Scientist: The target is Holliday junction resolvase: MAMRGYYGEKRRINEMRKAGWIGFRLTGTVGDLSYGADVVFLRRNPFNGEIEVRIEQIKFTSKDVYYFDKRARSEWKRLRKLSEKLKIPCYFVVYFKNKGKVVLKVNGEPPKSVRL

The starting antibody Fv, with each chain numbered sequentially, is: VH: QVQLQQPGAELVKPGASVKLSCKASGYTFTNAAVHWVKQRPGRGLEWIGRIVPKDGETKYNEKFKSKATLTVDKPSSTAYMQLSSLTSEDSAVYYCARYERVYGEDLTYWGQGTTLTVSS VL: QAVVTQESALTTSPGETVTLTCRSSTGADPDANGVNWVQEKPDHLFTGLIGGSINRMPGVPARFSGSLIGDKAALTITGAQTEDEAIYFCALFSGNQMVFGGGTKLTVL

The two are predicted to dock like this:
Amino acid sequence: MAMRGYYGEKRRINEMRKAGWIGFRLTGTVGDLSYGADVVFLRRNPFNGEIEVRIEQIKFTSKDVYYFDKRARSEWKRLRKLSEKLKIPCYFVVYFKNKGKVVLKVNGEPPKSVRL
Amino acid sequence: QVQLQQPGAELVKPGASVKLSCKASGYTFTNAAVHWVKQRPGRGLEWIGRIVPKDGETKYNEKFKSKATLTVDKPSSTAYMQLSSLTSEDSAVYYCARYERVYGEDLTYWGQGTTLTVSS
Amino acid sequence: QAVVTQESALTTSPGETVTLTCRSSTGADPDANGVNWVQEKPDHLFTGLIGGSINRMPGVPARFSGSLIGDKAALTITGAQTEDEAIYFCALFSGNQMVFGGGTKLTVL
Repeated sequence: MAMRGYYGEKRRINEMRKAGWIGFRLTGTVGDLSYGADVVFLRRNPFNGEIEVRIEQIKFTSKDVYYFDKRARSEWKRLRKLSEKLKIPCYFVVYFKNKGKVVLKVNGEPPKSVRL
Repeated sequence: QVQLQQPGAELVKPGASVKLSCKASGYTFTNAAVHWVKQRPGRGLEWIGRIVPKDGETKYNEKFKSKATLTVDKPSSTAYMQLSSLTSEDSAVYYCARYERVYGEDLTYWGQGTTLTVSS
Repeated sequence: QAVVTQESALTTSPGETVTLTCRSSTGADPDANGVNWVQEKPDHLFTGLIGGSINRMPGVPARFSGSLIGDKAALTITGAQTEDEAIYFCALFSGNQMVFGGGTKLTVL
């Protein structure tokens, strides 16, 4: 549970660093509990030189399909509200063990499920 | 309406330098980076570099670091690219393009290009 | 030193759906870097279509859409039209360099 979530977030931060992103885990209560956000990423955008921010919720599954359960749908809705309020893009990133990932931009309603 | 105006053509001699212009209108010039791209027939597109007008920060393709110098003139909303020590390899169409990020969306607008001919 | 790979040519017919792909040789993640799609028509007319891999530029017809498929970015034209015959380039930053793909020549017969 907690260790698996931490490992997934650490893995994502390492991947994003290769593209110049600096990731901050929202360890503690406010960012995680209030907004459904796991990591805030910052970089200087190489296209235009501006500071760029994106926020991610990171999921990990050993299955071939990830279903949006009650908790995940709640996190999506909270991230959507945050994205609309701050005008910052927010994403769900779902890792499939030993396979790959799906990246979903948070807008509208979440899908019922996702797979590679 | 965003527009990037470039002269249609430039004719120069080998060994000379040229300063290509890109006049921006329809947006706040300091809000977006200006990129420069080279196109030769059959060779696709090559990114030369970009400049951020707000602070003058540049990034260059390593291939063009000794060839191109990017500058801006904020009062006239004009970006410039100087090409030095011209050879026939520099004959090409050169585009400026504006890149801006809004809510994580990259917006790109292109000039019509300047045809540079390097000929004796 | 990244190379961005695109199909060299594709042929489609009016009304058909066609998908163009774009991939970096270094495996650069297209969601992290953002991919831009640009259309070139005759007389060096360049029009930005898609920015940030998925976002359609203002004024671009809805039949154009951008998506991410594994380590590739994709441009899909749903219901191709004869006027869509053009060369399509993708571009991304890799290691502080913007790299263009070689372009895909789309023929609509």

Colleague: All structures and binding effects here are computed rather than measured, so they may be mistaken.

Scientist: What happens with H35F in the heavy chain (HC) and A32L in the light chain (LC)?

Colleague: The variant ranks worse than the starting design, which remains our reference. HC His35 originally rests against target Phe47 and hydrogen-bonds to its backbone, a bond phenylalanine's ring cannot make. LC Ala32 touches target Met16, while its backbone bonds to Trp21 and Arg43. The variant's placement is uncertain, so neither its contacts nor the responsible mutation can be identified.

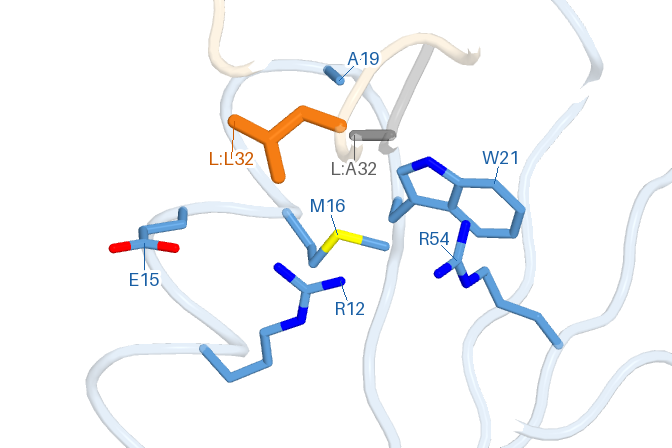
LC A32L near target Met16 and Trp21, with the old side chain gray, the new one orange and target residues blue. These views use one predicted model apiece and draw its polar contacts as dashes; the discussion ignores those that don't recur across predictions.

Scientist: And LC A32D alone?

Colleague: It is expected to reduce affinity. Again there is no reliable binding geometry, but putting a charge against the target's hydrophobic Met16 could be costly.

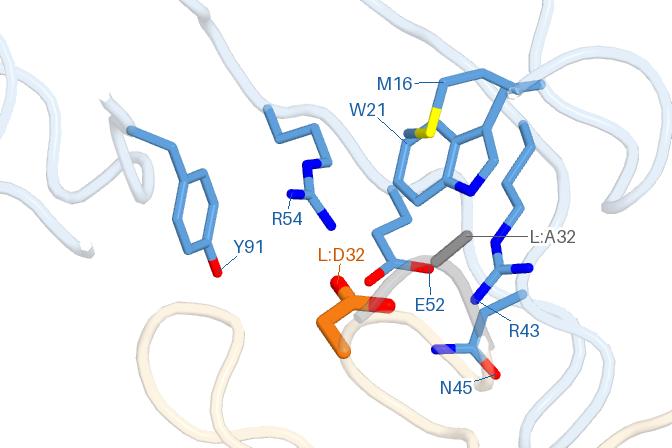
LC A32D laid onto the earlier design's pose, near target Met16, Trp21 and Arg43.

Scientist: What about the neighboring position, with LC D31F?

Colleague: The calculation disfavors it. LC Asp31 forms salt bridges with target Arg12 and Arg54, bonds to Arg54 through its backbone and touches Val103. The new arrangement is unresolved, but phenylalanine cannot pair with those positive charges, which probably matters.

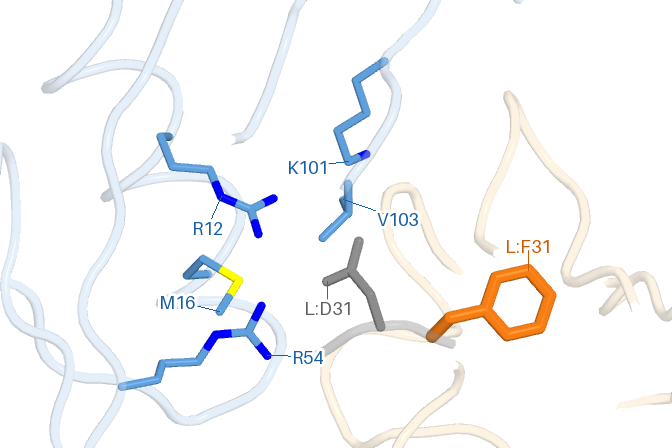
LC D31F with target Arg12, Arg54 and Val103.

Scientist: How does LC A32G compare?

Colleague: It ranks worse, also without a dependable pose. Glycine removes the methyl group near target Met16 and makes the loop more flexible. Together with the aspartate result, this suggests a preference for a small nonpolar side chain. The starting design is still the reference.

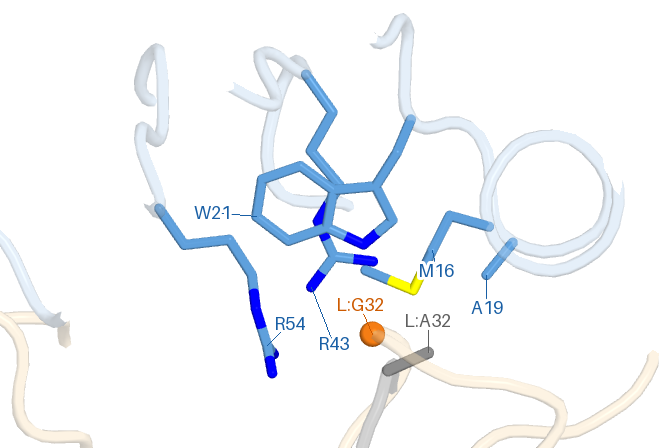
LC A32G near target Met16, Trp21 and Arg43.

Scientist: What do HC K54R and HC E105I do together?

Colleague: They are expected to enhance affinity, and both carry forward into a new reference. HC Arg54 keeps the lysine's salt bridge with target Glu50. HC Glu105 had no consistent contact, and isoleucine only grazes target Lys105. Meanwhile, LC Asp31 gains contact with target Lys101 but loses its backbone bond to target Arg54. These modest shifts don't clearly explain the gain or separate the two mutations.

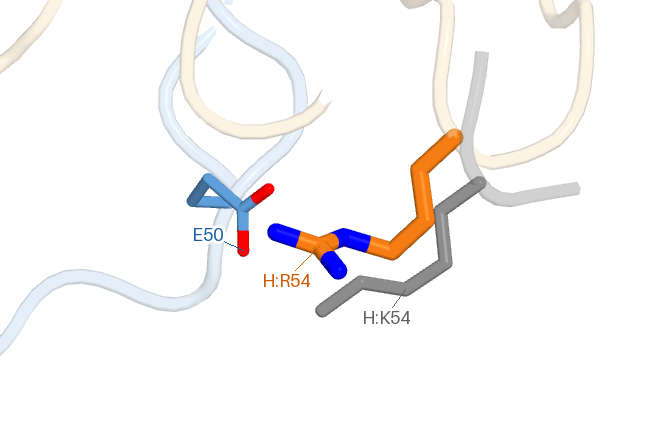
HC K54R beside target Glu50.

Scientist: Suppose that isoleucine changes again, with HC I105F?

Colleague: That variant is expected to be a weaker binder, so isoleucine stays. Both side chains only brush target Lys105, leaving the difference unexplained by contacts.

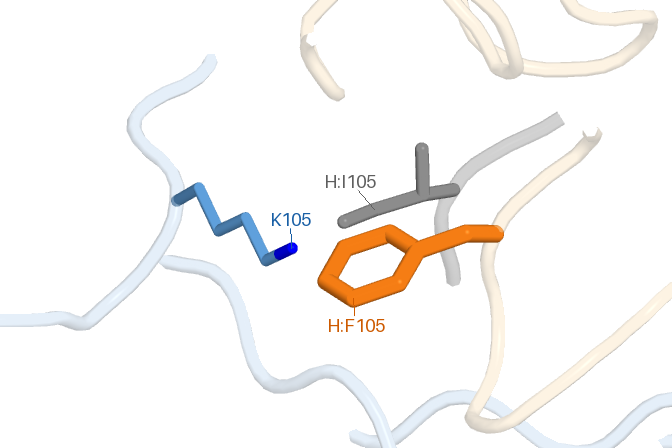
HC I105F near target Lys105.

Scientist: What is the effect of HC R101L?

Colleague: It ranks better and becomes the reference. HC Arg101 had a salt bridge with target Glu52, but also sat near the positively charged Arg43. Leucine gives up the bridge and lies against Glu50 and Glu52. HC Asp106 gains hydrogen bonds to target Asn45 and Asn48, and LC Asn36 now touches target Phe47. Relief from repulsion and a closer fit of the loop may outweigh the lost ion pair.

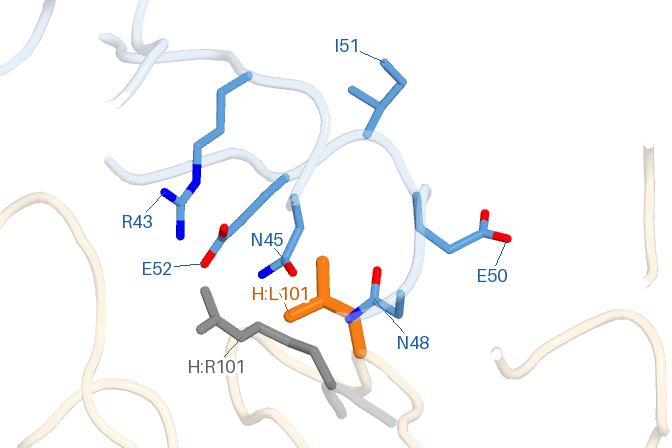
HC R101L among target Arg43, Glu50 and Glu52.

Scientist: What about LC N33Y with LC I54Y?

Colleague: The pair is strongly favored by the calculation, and both join the reference. LC Tyr33 retains the asparagine's backbone bond to target Arg43, while reaching Lys18 and Ala19 on a target helix and hydrogen-bonding to the Lys18 backbone. LC Tyr54 keeps contact with target Tyr91 and trades Lys105 for Val103. LC Asp31 also regains its backbone bond to target Arg54 and forms a salt bridge with Lys101, although LC Ala32 loses its bond to target Arg43 and LC Leu68 leaves Val103. Tyrosine's broad ring and polar tip plausibly suit these mixed surfaces, but neither mutation is tested alone.

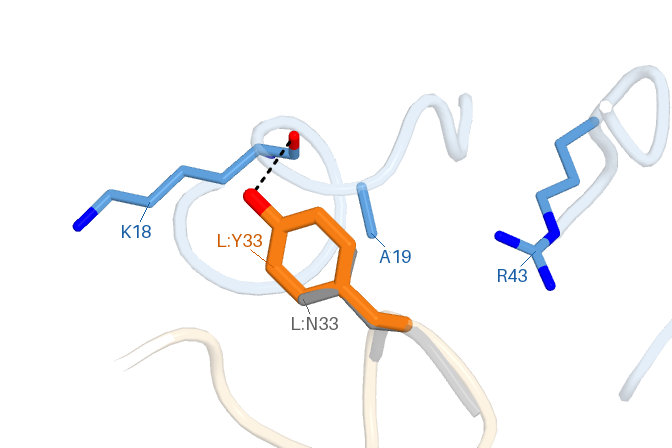
LC N33Y with target Lys18, Ala19 and Arg43.

Scientist: How do HC T28I and HC N31K fare?

Colleague: The ranking is essentially unchanged, and neither is kept. HC position 28 has no lasting target contact with either residue. At HC position 31, lysine skims target Glu50 just as asparagine does, without forming a salt bridge. Both seem too peripheral to matter much.

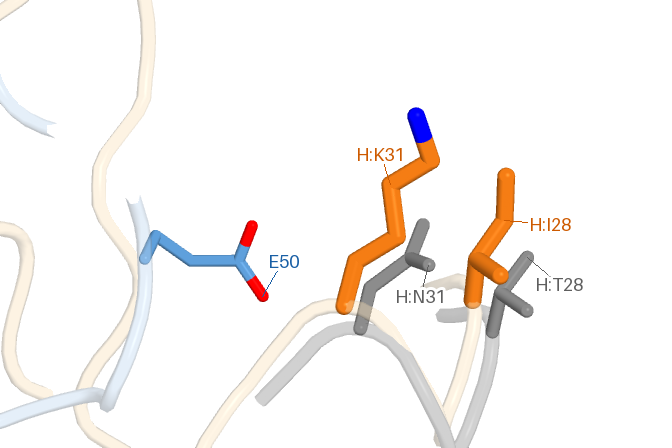
HC N31K and HC T28I, with target Glu50.

Scientist: And HC H35R?

Colleague: A large drop in affinity is expected. The histidine's close contact and hydrogen bond with target Phe47 give way to a glancing touch. HC Arg50 switches its bond from the target's Pro46 backbone to that of Phe47, HC Asp106 loses its bond to target Asn45, and LC Tyr33 no longer rests against target Lys18. The site probably needs histidine's compact, hydrogen-bonding ring, which would also fit the earlier variant containing phenylalanine.

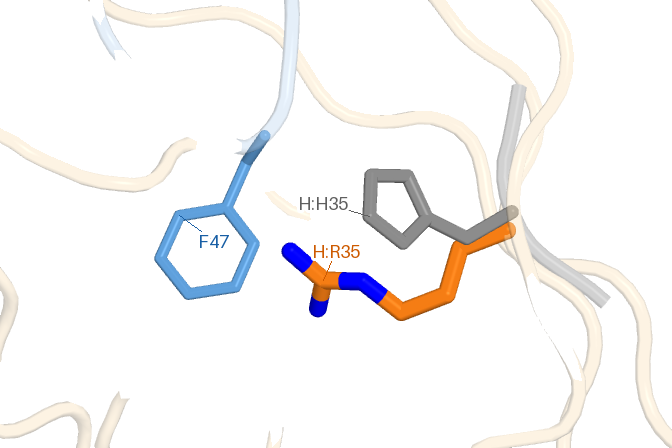
HC H35R beside target Phe47.

Scientist: What if HC N31K is paired with HC E100Q?

Colleague: It ranks about level with the reference, which stays. HC Lys31 again only grazes target Glu50, and HC position 100 has marginal contact with target Asn48 whether charged or neutral. Changing charges at such loose contacts appears to do little.

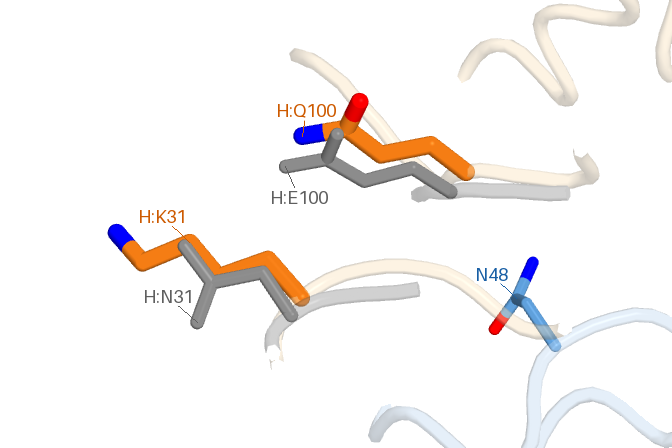
HC N31K and HC E100Q, with target Asn48.

Scientist: How about HC V52F with HC Y103N?

Colleague: Predicted affinity is about the same, so neither carries forward. HC Phe52 settles against target Asn48 and Gly49, where valine hardly reached Asn48, and HC Asn103 keeps the tyrosine's contact with target Lys87. HC Tyr99 gains contact with target Asn48, but HC Arg50 loses its bond to the Pro46 backbone. Gains and losses may cancel.

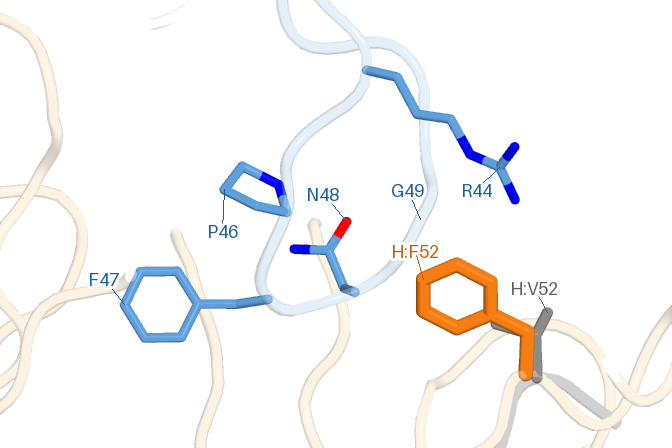
HC V52F beside target Pro46, Phe47, Asn48 and Gly49.

Scientist: What does HC L101K do?

Colleague: It ranks far worse. Lysine makes a salt bridge with target Glu52 but gives up leucine's contact with Glu50. The HC Asp106 bond to target Asn45 disappears, as does the LC Asp31 bridge to target Lys101. Both arginine and lysine pair with Glu52 yet trail leucine, suggesting that a positive charge here costs more than it returns.

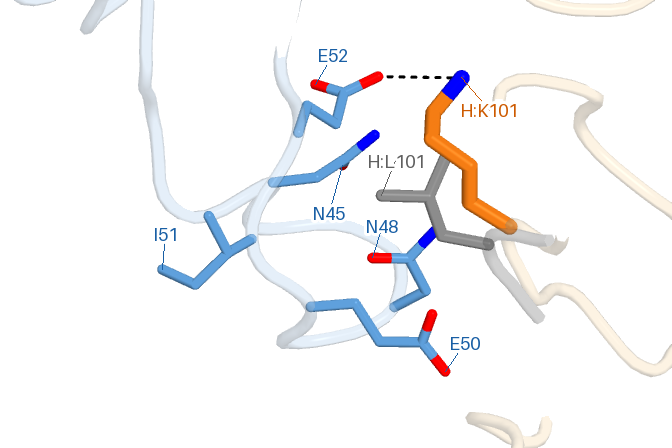
HC L101K near target Asn45, Glu50 and Glu52.

Scientist: And HC K59A together with LC M98I?

Colleague: This is expected to be a much weaker binder. HC position 59 makes no regular target contact before or after, and LC Ile98 still touches target Phe47, as methionine did. HC Leu101 loses contact with target Glu50. Branched isoleucine may fit Phe47 less well than flexible methionine, but the contacts hardly explain so large a drop, and either mutation could be responsible.

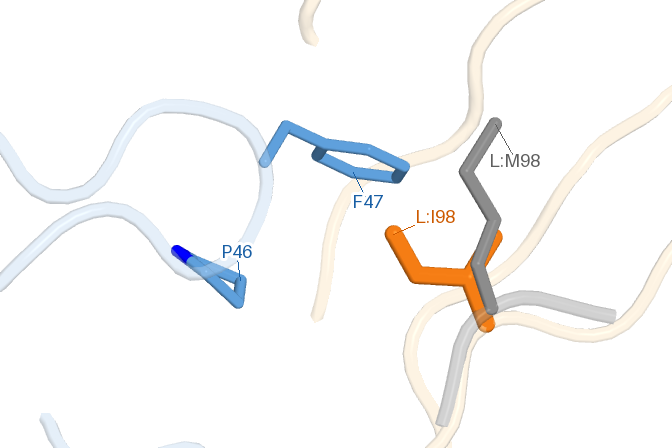
LC M98I beside target Pro46 and Phe47.

Scientist: What comes of HC A33L with LC N55E?

Colleague: The calculation strongly disfavors the pair, leaving the reference unchanged. HC Leu33 adds target Phe47 to the alanine's contact with Asn48, and LC Glu55 replaces a hydrogen bond to target Lys105 with a salt bridge. LC Ala32 also recovers its bond to target Arg43. However, HC Arg50 loses its bond to target Pro46, and the salt bridges from HC Arg54 to target Glu50 and LC Asp31 to target Lys101 break. The larger leucine might displace the target loop, though the mutations' effects cannot be separated.

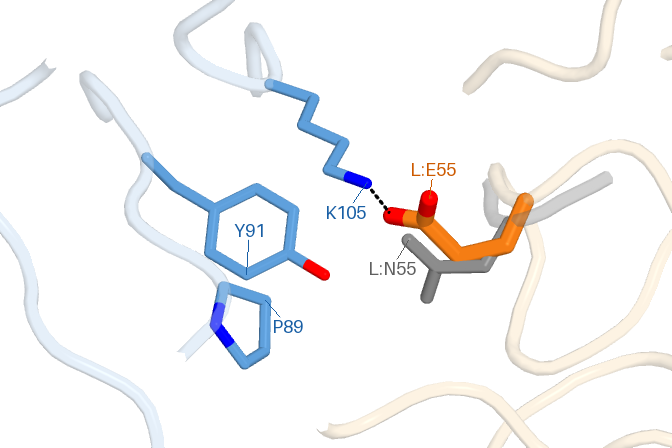
LC N55E with target Pro89, Tyr91 and Lys105.

Scientist: Which design ranks best overall?

Colleague: The one carrying HC K54R, R101L and E105I with LC N33Y and I54Y. It ranks far better than the start, and its interface is predicted with confidence. Its sequence is: VH: QVQLQQPGAELVKPGASVKLSCKASGYTFTNAAVHWVKQRPGRGLEWIGRIVPRDGETKYNEKFKSKATLTVDKPSSTAYMQLSSLTSEDSAVYYCARYELVYGIDLTYWGQGTTLTVSS VL: QAVVTQESALTTSPGETVTLTCRSSTGADPDAYGVNWVQEKPDHLFTGLIGGSYNRMPGVPARFSGSLIGDKAALTITGAQTEDEAIYFCALFSGNQMVFGGGTKLTVL

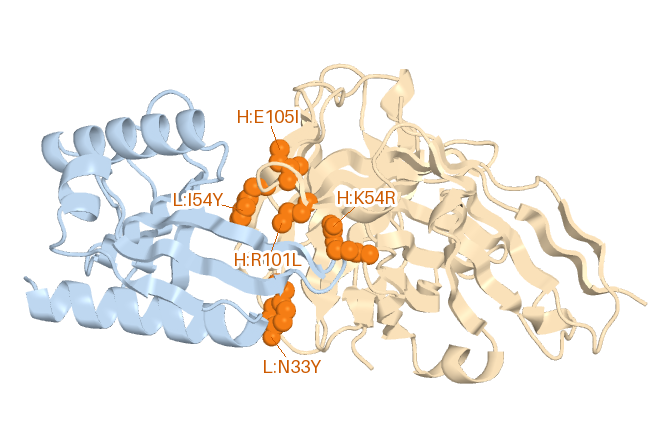
The whole final complex, with the target pale blue, the binder pale orange and side chains that differ from the start as orange spheres.

Scientist: So what does this target want from a binder?

Colleague: The predictions favor a close fit around the target loop from Pro46 to Asn48. HC His35 and Arg50 bond to its backbone, HC Tyr99, LC Phe93 and LC Met98 surround Phe47, and small HC Ala33 meets Asn48. Nearby, they favor uncharged leucine at HC position 101, with HC Asp106 bonding to target Asn45. The modelled rim pairs HC Arg54 with target Glu50, and HC Asp55 and Glu57 with target Arg44.

On the light chain, they favor acidic Asp31 facing target Arg12, Arg54 and Lys101, and small Ala32 against target Met16. They also favor the pair of tyrosines at LC positions 33 and 54, covering target Lys18 and Ala19, and Tyr91 and Val103, respectively.

The calculations argue against a positive charge at HC position 101, arginine at HC 35, phenylalanine at HC 105 or LC 31, and aspartate or glycine at LC 32. An added salt bridge or a larger side chain tends not to be favored when established contacts are lost along with it.